Engineer: The target is a Sphingobacterium protein containing an outer membrane beta-barrel domain, and the binder is a 92-residue minibinder.

Target sequence: MKKIIFIVLVSLISLEGYGQENMQKKSEIRVGYGLIPVQEIGTMLGEGIFMGLLGREVEHSSGTGTFTAGYSRNLNKRLSIGIDGFYGKNTVSYKDDLGDSKWNVFGGLLNMQYSYLNKIKLKLYGKGGLGYAKFNNRQKEDRASFGALSYQFTPIAIRYGNKIGVYGEFGFGYLGIANVGISLKL

Starting binder sequence: SEALERAAALFAEGWAFFFENARLAHELREEGRIPPDWPEGHASTREFIERLKRELGGRSAAAGLMIHALEQNIKYVERLVEERREEEARRQ

A model of the two together, with the target as the first chain:
């Protein structure tokens, strides 16, 4: 069953690419900002809990949220496929002198979007994505890094505008529980 | 599913190693003595870290965070031990 679904999806994408000869706007670029991305919660809460059990006292923590940029292309009137990139930083500060823990998380994901409503100036859609993220940590002279799968689940999103628009995406994942920004149709 | 049960067991084992390293850090801080079992506990934690990397590394952010935390625990305990040995050397 999974192989059949994959073959059907690849075939549909191929048919769309084969038939595209018109000079219609089929692409969109975006820049945005995400609130409460899951990787920020994970690093800040995870670090605080783990180090707290060792007896290290957290003074405070802070994060930037996530900055995002994306590109998507319409496959048909309802479906789009694209990529998103994300970048964010956060810091966990301790009362001791062993140094602050600084996190840098960046990566990308491949997304699919499904339009519930697609009017000239108004689009209501859902979005999902999978990809990869790099987590980097520095504490004084110590450095560590690891990779992980990235993801986004966005059941409800809205875009308002024509060539230039604003969007809001609401869900859970590496792009945040809320992601807002501007987009440009090409 | 079997994959979820295996992952849960690894995370439970990771917590057990985490509490063991918290105990070692506590004893070093409060008692100022190097626990006699610290080399074995330390080696066991390193072996678990390598197993966790093989099983879940690169897939799960939660696994990555646990690996990071356990590695930091080891470094913290090593630093405390080194400080105690230096203090002992100076008094002699």
């Amino acid at each position: 069953m999974k192989k059949i679904i994959f073959i059907v999806l690849v075939s549909l994408i191929s048919l769309e690419g084969y038939g595209q000869e018109n000079m219609q706007k089929k692409s969109e670029i975006r820049v945005g900002y995400g609130l409460i991305p899951v990787q920020e919660i994970g690093t800040m809460l995870g670090e605080g809990i783990f180090m707290g059990l060792l007896g290290r006292e957290v003074e405070h923590s802070s994060g930037t949220g996530t900055f995002t940029a994306g590109y998507s292309r319409n496959l048909n009137k309802r479906l789009s496929i694209g990529i998103d990139g994300f970048y964010g930083k956060n810091t966990v500060s301790y009362k001791d002198d062993l140094g602050d823990s600084k996190w840098n998380v960046f990566g990308g994901l491949l997304n699919m979007q499904y339009s519930y409503l697609n009017k000239i100036k108004l689009k209501l859609y859902g979005k999902g994505g999978l990809g990869y993220a790099k987590f980097n940590n520095r504490q004084k002279e110590d450095r560590a890094s690891f990779g992980a799968l990235s993801y986004q689940f966005t059941p409800i999103a809205i875009r308002y505008g024509n060539k230039i628009g604003v969007y809001g995406e609401f869900g859970f994942g590496y792009l945040g529980i809320a992601n807002v920004g501007i987009s440009l149709k090409l | 599913s079997e994959a979820l049960e295996r992952a849960a067991a690894l995370f439970a084992e990771g917590w057990a190693f985490f509490f063991e390293n918290a105990r070692l850090a506590h004893e070093l801080r409060e008692e100022g003595r190097i626990p006699p079992d610290w080399p074995e506990g330390h080696a066991s934690t390193r072996e678990f870290i390598e197993r966790l990397k093989r099983e879940l590394g690169g897939r799960s952010a939660a696994a990555g965070l646990m690996i990071h935390a356990l590695e930091q625990n080891i470094k913290y305990v090593e630093r405390l031990v080194e400080e105690r040995r230096e203090e002992e050397a100076r008094r002699q």

What is the site like?

Analyst: It is largely hydrophobic. A helical stretch of the target presents Phe50, Leu53 and Leu54, and nearby strands supply Trp103, Tyr132, Phe135, Phe146 and Leu149. The binder meets them with its first helix, its third helix and the loop leading into the third. All the structures and binding changes here are computed, not measured. Each mutant is compared with the parent sequence, meaning the best binder up to that point.

Engineer: Might a mutant with leucine 65 to serine and arginine 79 to tyrosine be expected to bind the target more poorly?

Analyst: Yes, poorer binding is expected. In the parent, Leu65 of the third helix nestles against the target's Gly42, Thr43, Trp103 and Phe146, while the binder's Arg79 only grazes the target's Leu98 and Asp142. The mutant has no reliably predicted binding mode, so its contacts are unknown. A small polar serine plausibly leaves the hydrophobic patch uncovered, but the two substitutions can't be separated. Neither is kept.

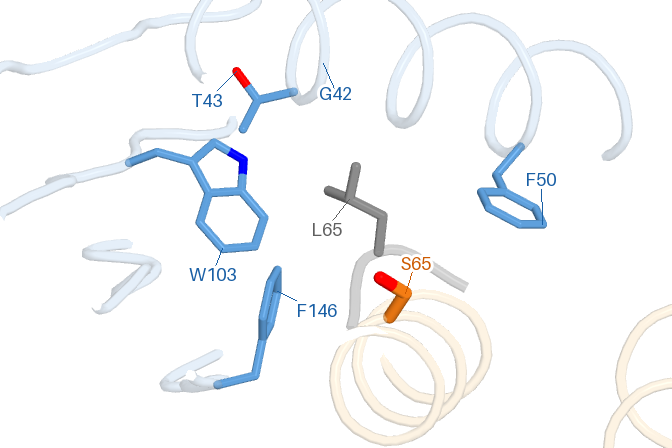
Leucine 65 to serine near the target's Thr43, Trp103 and Phe146, with the old side chain gray, the new one orange and target residues blue. Only one of the repeated predictions is pictured each time, with dashes for its possible hydrogen bonds; only those that persist from model to model count as bonds in the text.

Engineer: Could arginine 59 to alanine, together with alanine 61 to arginine, boost affinity?

Analyst: No, the pair is predicted to reduce it sharply. The binder's Arg59, in the loop, forms a backbone-to-backbone hydrogen bond with the target's Leu149, and Ala61, in the third helix, rests on the target's Phe135. Again the mutant can't be placed with confidence. Alanine could in principle make the same backbone bond, so I suspect the long, charged arginine at 61, though that is only an inference. The parent stays.

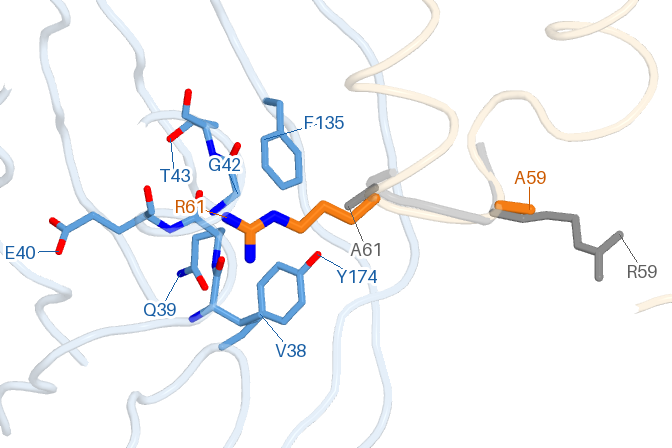
Arginine 59 to alanine and alanine 61 to arginine, laid onto the parent's pose, with target residues including Gln39, Phe135 and Tyr174.

Engineer: What is the net effect of leucine 65 to arginine on its own?

Analyst: A large predicted loss in binding. Leucine's fit against the target's Trp103 and Phe146 gives way to a complex too uncertain to describe. Burying a charge among aromatic rings without an acidic partner is generally costly, which may be the trouble here. Leucine remains.

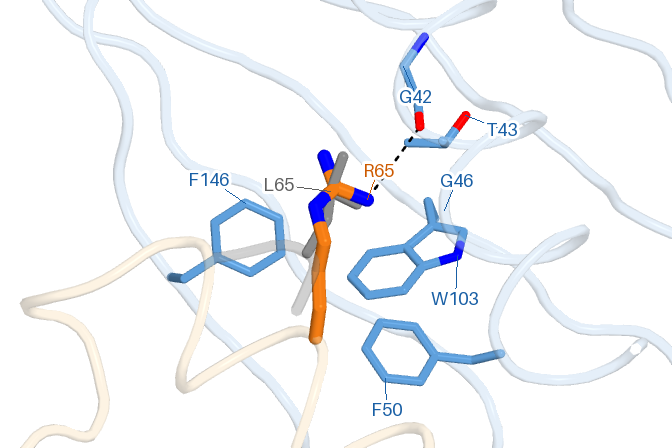
Leucine 65 to arginine among the target's Gly42, Thr43, Trp103 and Phe146.

Engineer: Relative to the parent sequence, would glycine 58 to phenylalanine plus arginine 59 to isoleucine raise or lower binding?

Analyst: Raise it, according to the prediction. Both loop residues keep their backbone hydrogen bonds, 58 to the target's Tyr132 and 59 to its Leu149. What is new is that Ile59 also lays its side chain against Leu149, a natural pairing of aliphatic groups. That is suggestive, but this mutant alone can't assign the credit. It becomes the parent.

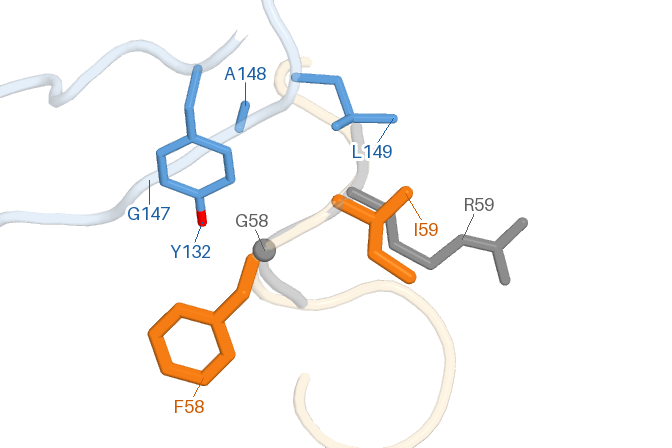
Glycine 58 to phenylalanine and arginine 59 to isoleucine beside the target's Tyr132 and Leu149.

Engineer: Does changing phenylalanine 58 to glycine leave affinity intact?

Analyst: Predicted affinity actually increases. The hydrogen bond to the target's Tyr132 comes from the backbone and is there with either residue. The ring had added no packing, and glycine may let the loop bend more comfortably. This new parent differs from the start only by Ile59, so that substitution is favorable by itself.

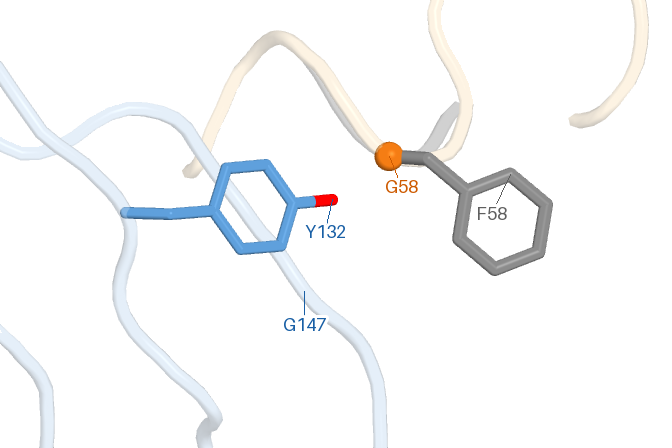
Phenylalanine 58 to glycine near the target's Tyr132 and Gly147.

Engineer: Will serine 44 to alanine let the binder engage the target more strongly?

Analyst: No, it should bind about as strongly. Position 44 is in the binder's second helix, and neither residue makes lasting contact with the target, so the hydroxyl probably matters little to the interface. Serine is retained.

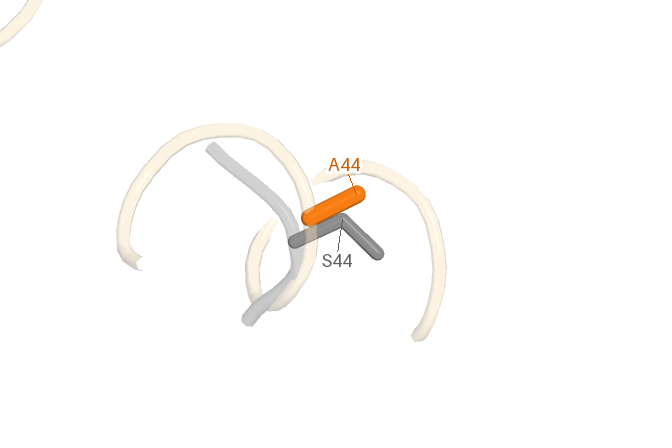
Serine 44 to alanine, with no target residue close enough to be drawn.

Engineer: Might the tryptophan 15 to phenylalanine mutant bind more poorly?

Analyst: No, binding is expected to be similar. From the first helix, either ring leans on the target's Phe50. The smaller aromatic seems sufficient for that contact, but it brings no advantage, so the parent keeps Trp15.

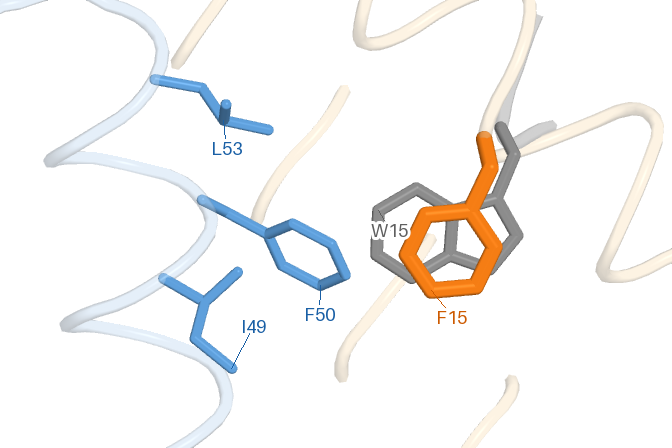
Tryptophan 15 to phenylalanine beside the target's Ile49, Phe50 and Leu53.

Engineer: Could leucine 65 to tyrosine boost binding?

Analyst: No, the prediction is that it reduces binding. Tyrosine keeps leucine's contacts with the target's Gly42, Thr43, Trp103 and Phe146, reaches Phe135 as well, and hydrogen bonds to the backbone of Gln39 and Thr43. Those additions don't explain a loss. Perhaps the larger, polar-tipped ring is accommodated only with strain. The substitution is dropped.

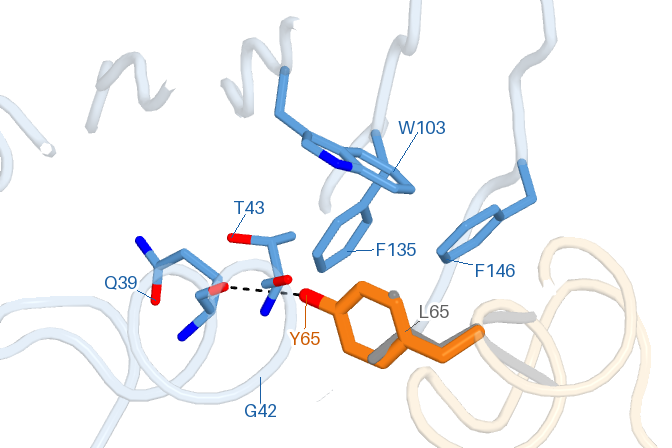
Leucine 65 to tyrosine with the target's Gln39, Thr43, Trp103, Phe135 and Phe146.

Engineer: What is the net effect on binding of glycine 64 to tryptophan?

Analyst: A heavy net loss is predicted. Gly64, in the third helix, only brushes the target's Phe146. Tryptophan presses against that ring and hydrogen bonds to the backbone of the target's Gly147, and elsewhere the binder's Arg79 gains a salt bridge with the target's Asp97. The contacts alone would suggest an improvement. My inference is that the helix needs to lie close here, and so much bulk disturbs its seating. Glycine stays.

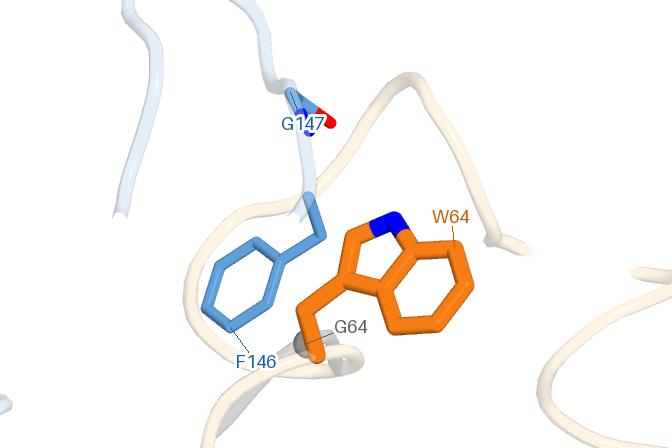
Glycine 64 to tryptophan next to the target's Phe146 and Gly147.

Engineer: Would phenylalanine 18 to methionine be expected to raise or lower binding?

Analyst: Raise it, most likely. This first-helix position touches the target's Phe50 before and after, so there is no new partner to account for the gain. Methionine is hydrophobic but flexible, and may mold itself to the target's ring better than a rigid phenylalanine does. Met18 is carried forward.

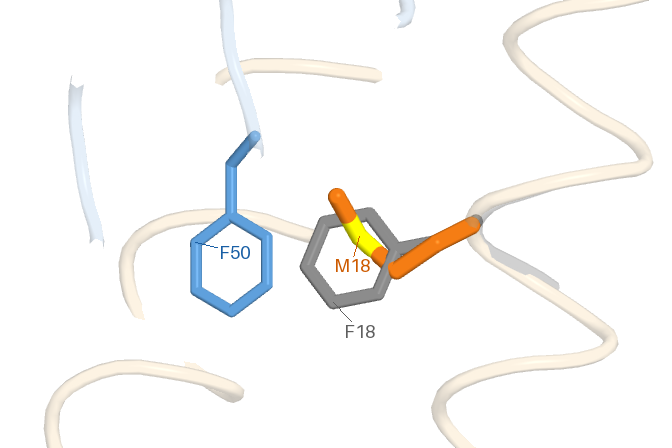
Phenylalanine 18 to methionine against the target's Phe50.

Engineer: Does isoleucine 59 to valine leave affinity intact?

Analyst: Yes, predicted affinity is essentially unchanged. Valine preserves both the backbone hydrogen bond and the side-chain contact with the target's Leu149. Either branched hydrophobic residue appears to serve, and the parent continues with isoleucine.

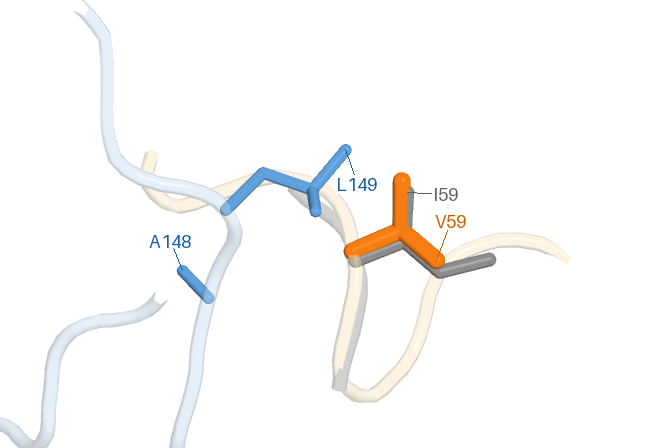
Isoleucine 59 to valine beside the target's Ala148 and Leu149.

Engineer: Will glycine 41 to valine, combined with asparagine 73 to histidine, make the binder engage more strongly?

Analyst: Yes, more strongly in the model. Asn73, in the third helix, lies against the target's Leu54. Histidine keeps that contact and adds a hydrogen bond to the backbone of the target's Phe50. Position 41, in the second helix, has no persistent target contact as either residue. The new bond is an attractive explanation, but valine could be acting through the binder's own fold. Both substitutions enter the parent.

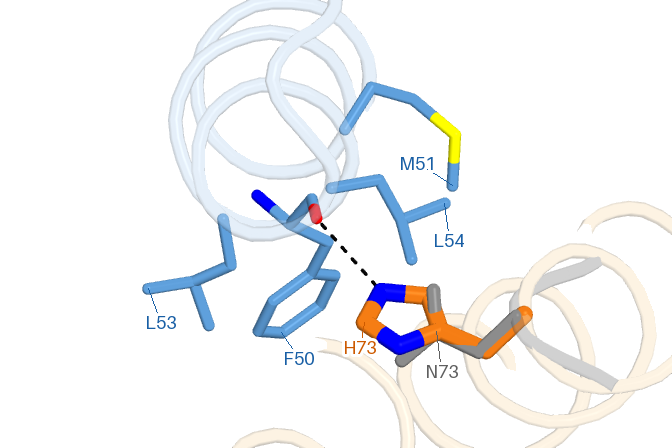
Asparagine 73 to histidine near the target's Phe50, Met51, Leu53 and Leu54.

Engineer: Might leucine 65 to alanine be expected to weaken binding?

Analyst: Yes, weaker binding is expected. Leucine's packing against the target's Gly42, Thr43, Trp103 and Phe146 shrinks to glancing contact with Phe50 and Phe146. Alanine is nonpolar, but evidently too short to fill the space. Taken with the serine, arginine and tyrosine mutants, this suggests the spot selects for both size and hydrophobicity. Leu65 is kept.

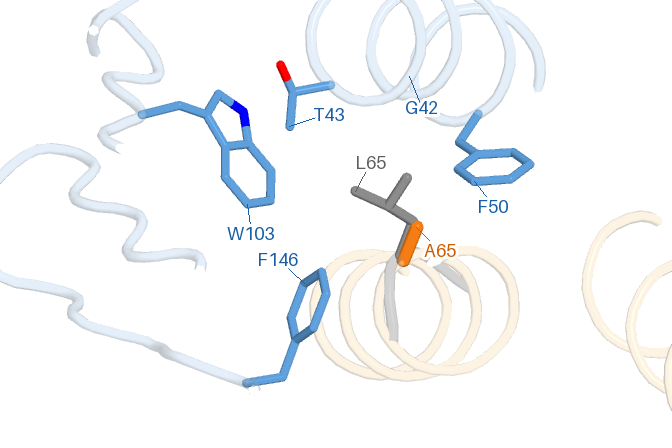
Leucine 65 to alanine with the target's Thr43, Phe50, Trp103 and Phe146.

Engineer: Could histidine 73 to phenylalanine boost affinity?

Analyst: No, it likely reduces it. Phenylalanine spreads over the target's Phe50, Met51, Leu53 and Leu54, but it can't make histidine's hydrogen bond to the Phe50 backbone. The binder's Tyr76 also loses contact with the target's Arg56. The broader hydrophobic contact apparently doesn't repay those losses, so histidine stays.

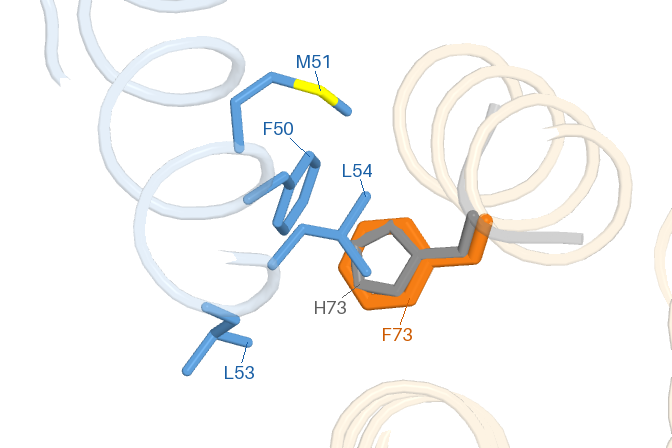
Histidine 73 to phenylalanine among the target's Phe50, Met51, Leu53 and Leu54.

Engineer: What is the net effect when the parent sequence takes serine 60 to glutamate?

Analyst: A large loss in predicted binding. Ser60, in the loop, just skims the target's Ala148, and glutamate skims Gly147 instead. The bigger changes are around it: the binder's Gly58 and Ile59 lose their backbone bonds to the target's Tyr132 and Leu149, and the binder's Trp15 comes off the target's Ile49. A new hydrogen bond from the binder's His68 to the target's Glu47 doesn't compensate. The longer, charged side chain probably dislodges the loop, and it is not adopted.

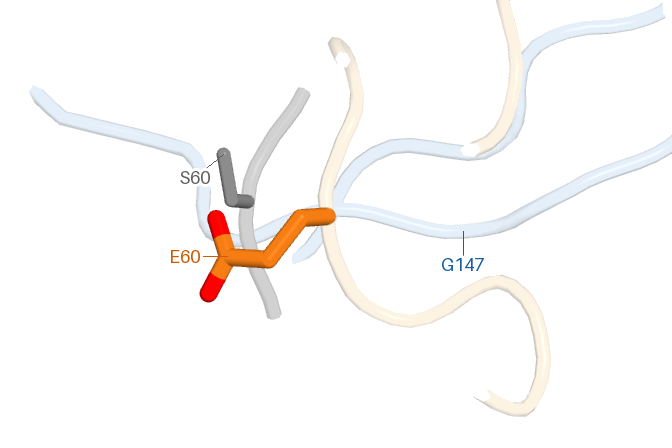
Serine 60 to glutamate near the target's Gly147.

Engineer: Relative to the parent, would alanine 22 to leucine raise or lower binding?

Analyst: Lower it substantially, by the prediction. Ala22, in the first helix, sits snugly against the target's Leu53, whereas leucine hardly reaches that residue despite being larger. This suggests the extra bulk doesn't fit and alters how the helix meets the target. Alanine remains.

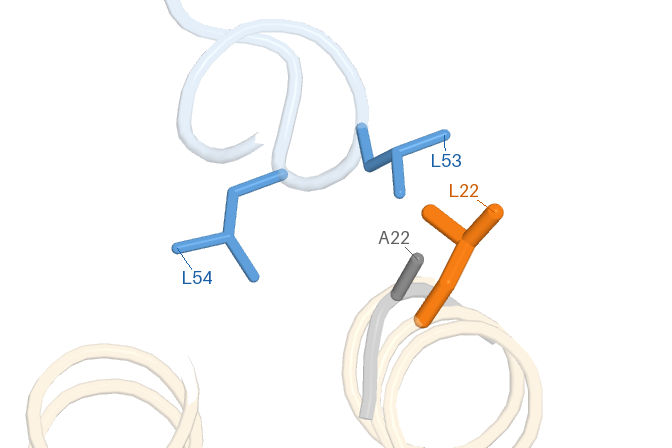
Alanine 22 to leucine beside the target's Leu53 and Leu54.

Engineer: Which design comes out best overall?

Analyst: The one carrying phenylalanine 18 to methionine, glycine 41 to valine, arginine 59 to isoleucine and asparagine 73 to histidine. It is predicted to bind far better than the start, and its interface is modelled with confidence.

Final binder sequence: SEALERAAALFAEGWAFMFENARLAHELREEGRIPPDWPEVHASTREFIERLKRELGGISAAAGLMIHALEQHIKYVERLVEERREEEARRQ

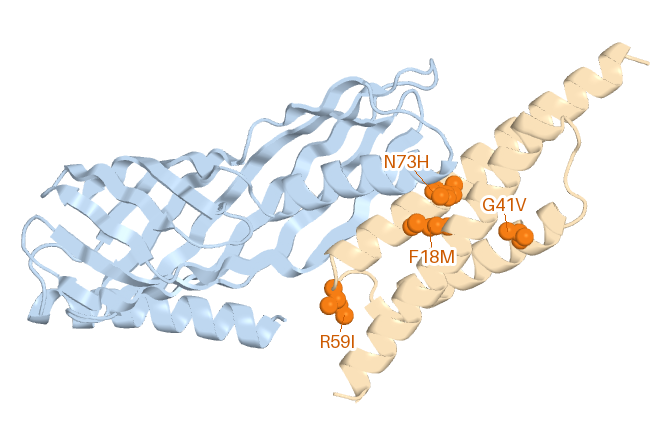
The whole final complex, with the target pale blue, the binder pale orange and the side chains that differ from the start as orange spheres.

Engineer: So what does this target want from a binder?

Analyst: The predictions favor closely fitted hydrophobic side chains, supported by hydrogen bonds to the target's backbone. On the binder's first helix, that means an aromatic at 15 and methionine at 18 against the target's Phe50, with a small alanine at 22 against its Leu53. The binder's His26 and Arg29 bond to the backbone of the target's Leu53 and Leu54, though neither is varied here.

In the loop, they favor glycine at 58, isoleucine or valine at 59 and serine over glutamate at 60, preserving the bonds to the target's Tyr132 and Leu149. On the third helix, they favor glycine at 64, leucine at 65 against the target's Trp103 and Phe146, and histidine at 73, which combines packing with a hydrogen bond.

They disfavor bulk at binder positions 22 and 64, charge at 60, 65 and possibly 61, and either shrinking or enlarging Leu65. Extra contacts are no guarantee of better predicted binding, as tryptophan at 64, tyrosine at 65 and phenylalanine at 73 all show.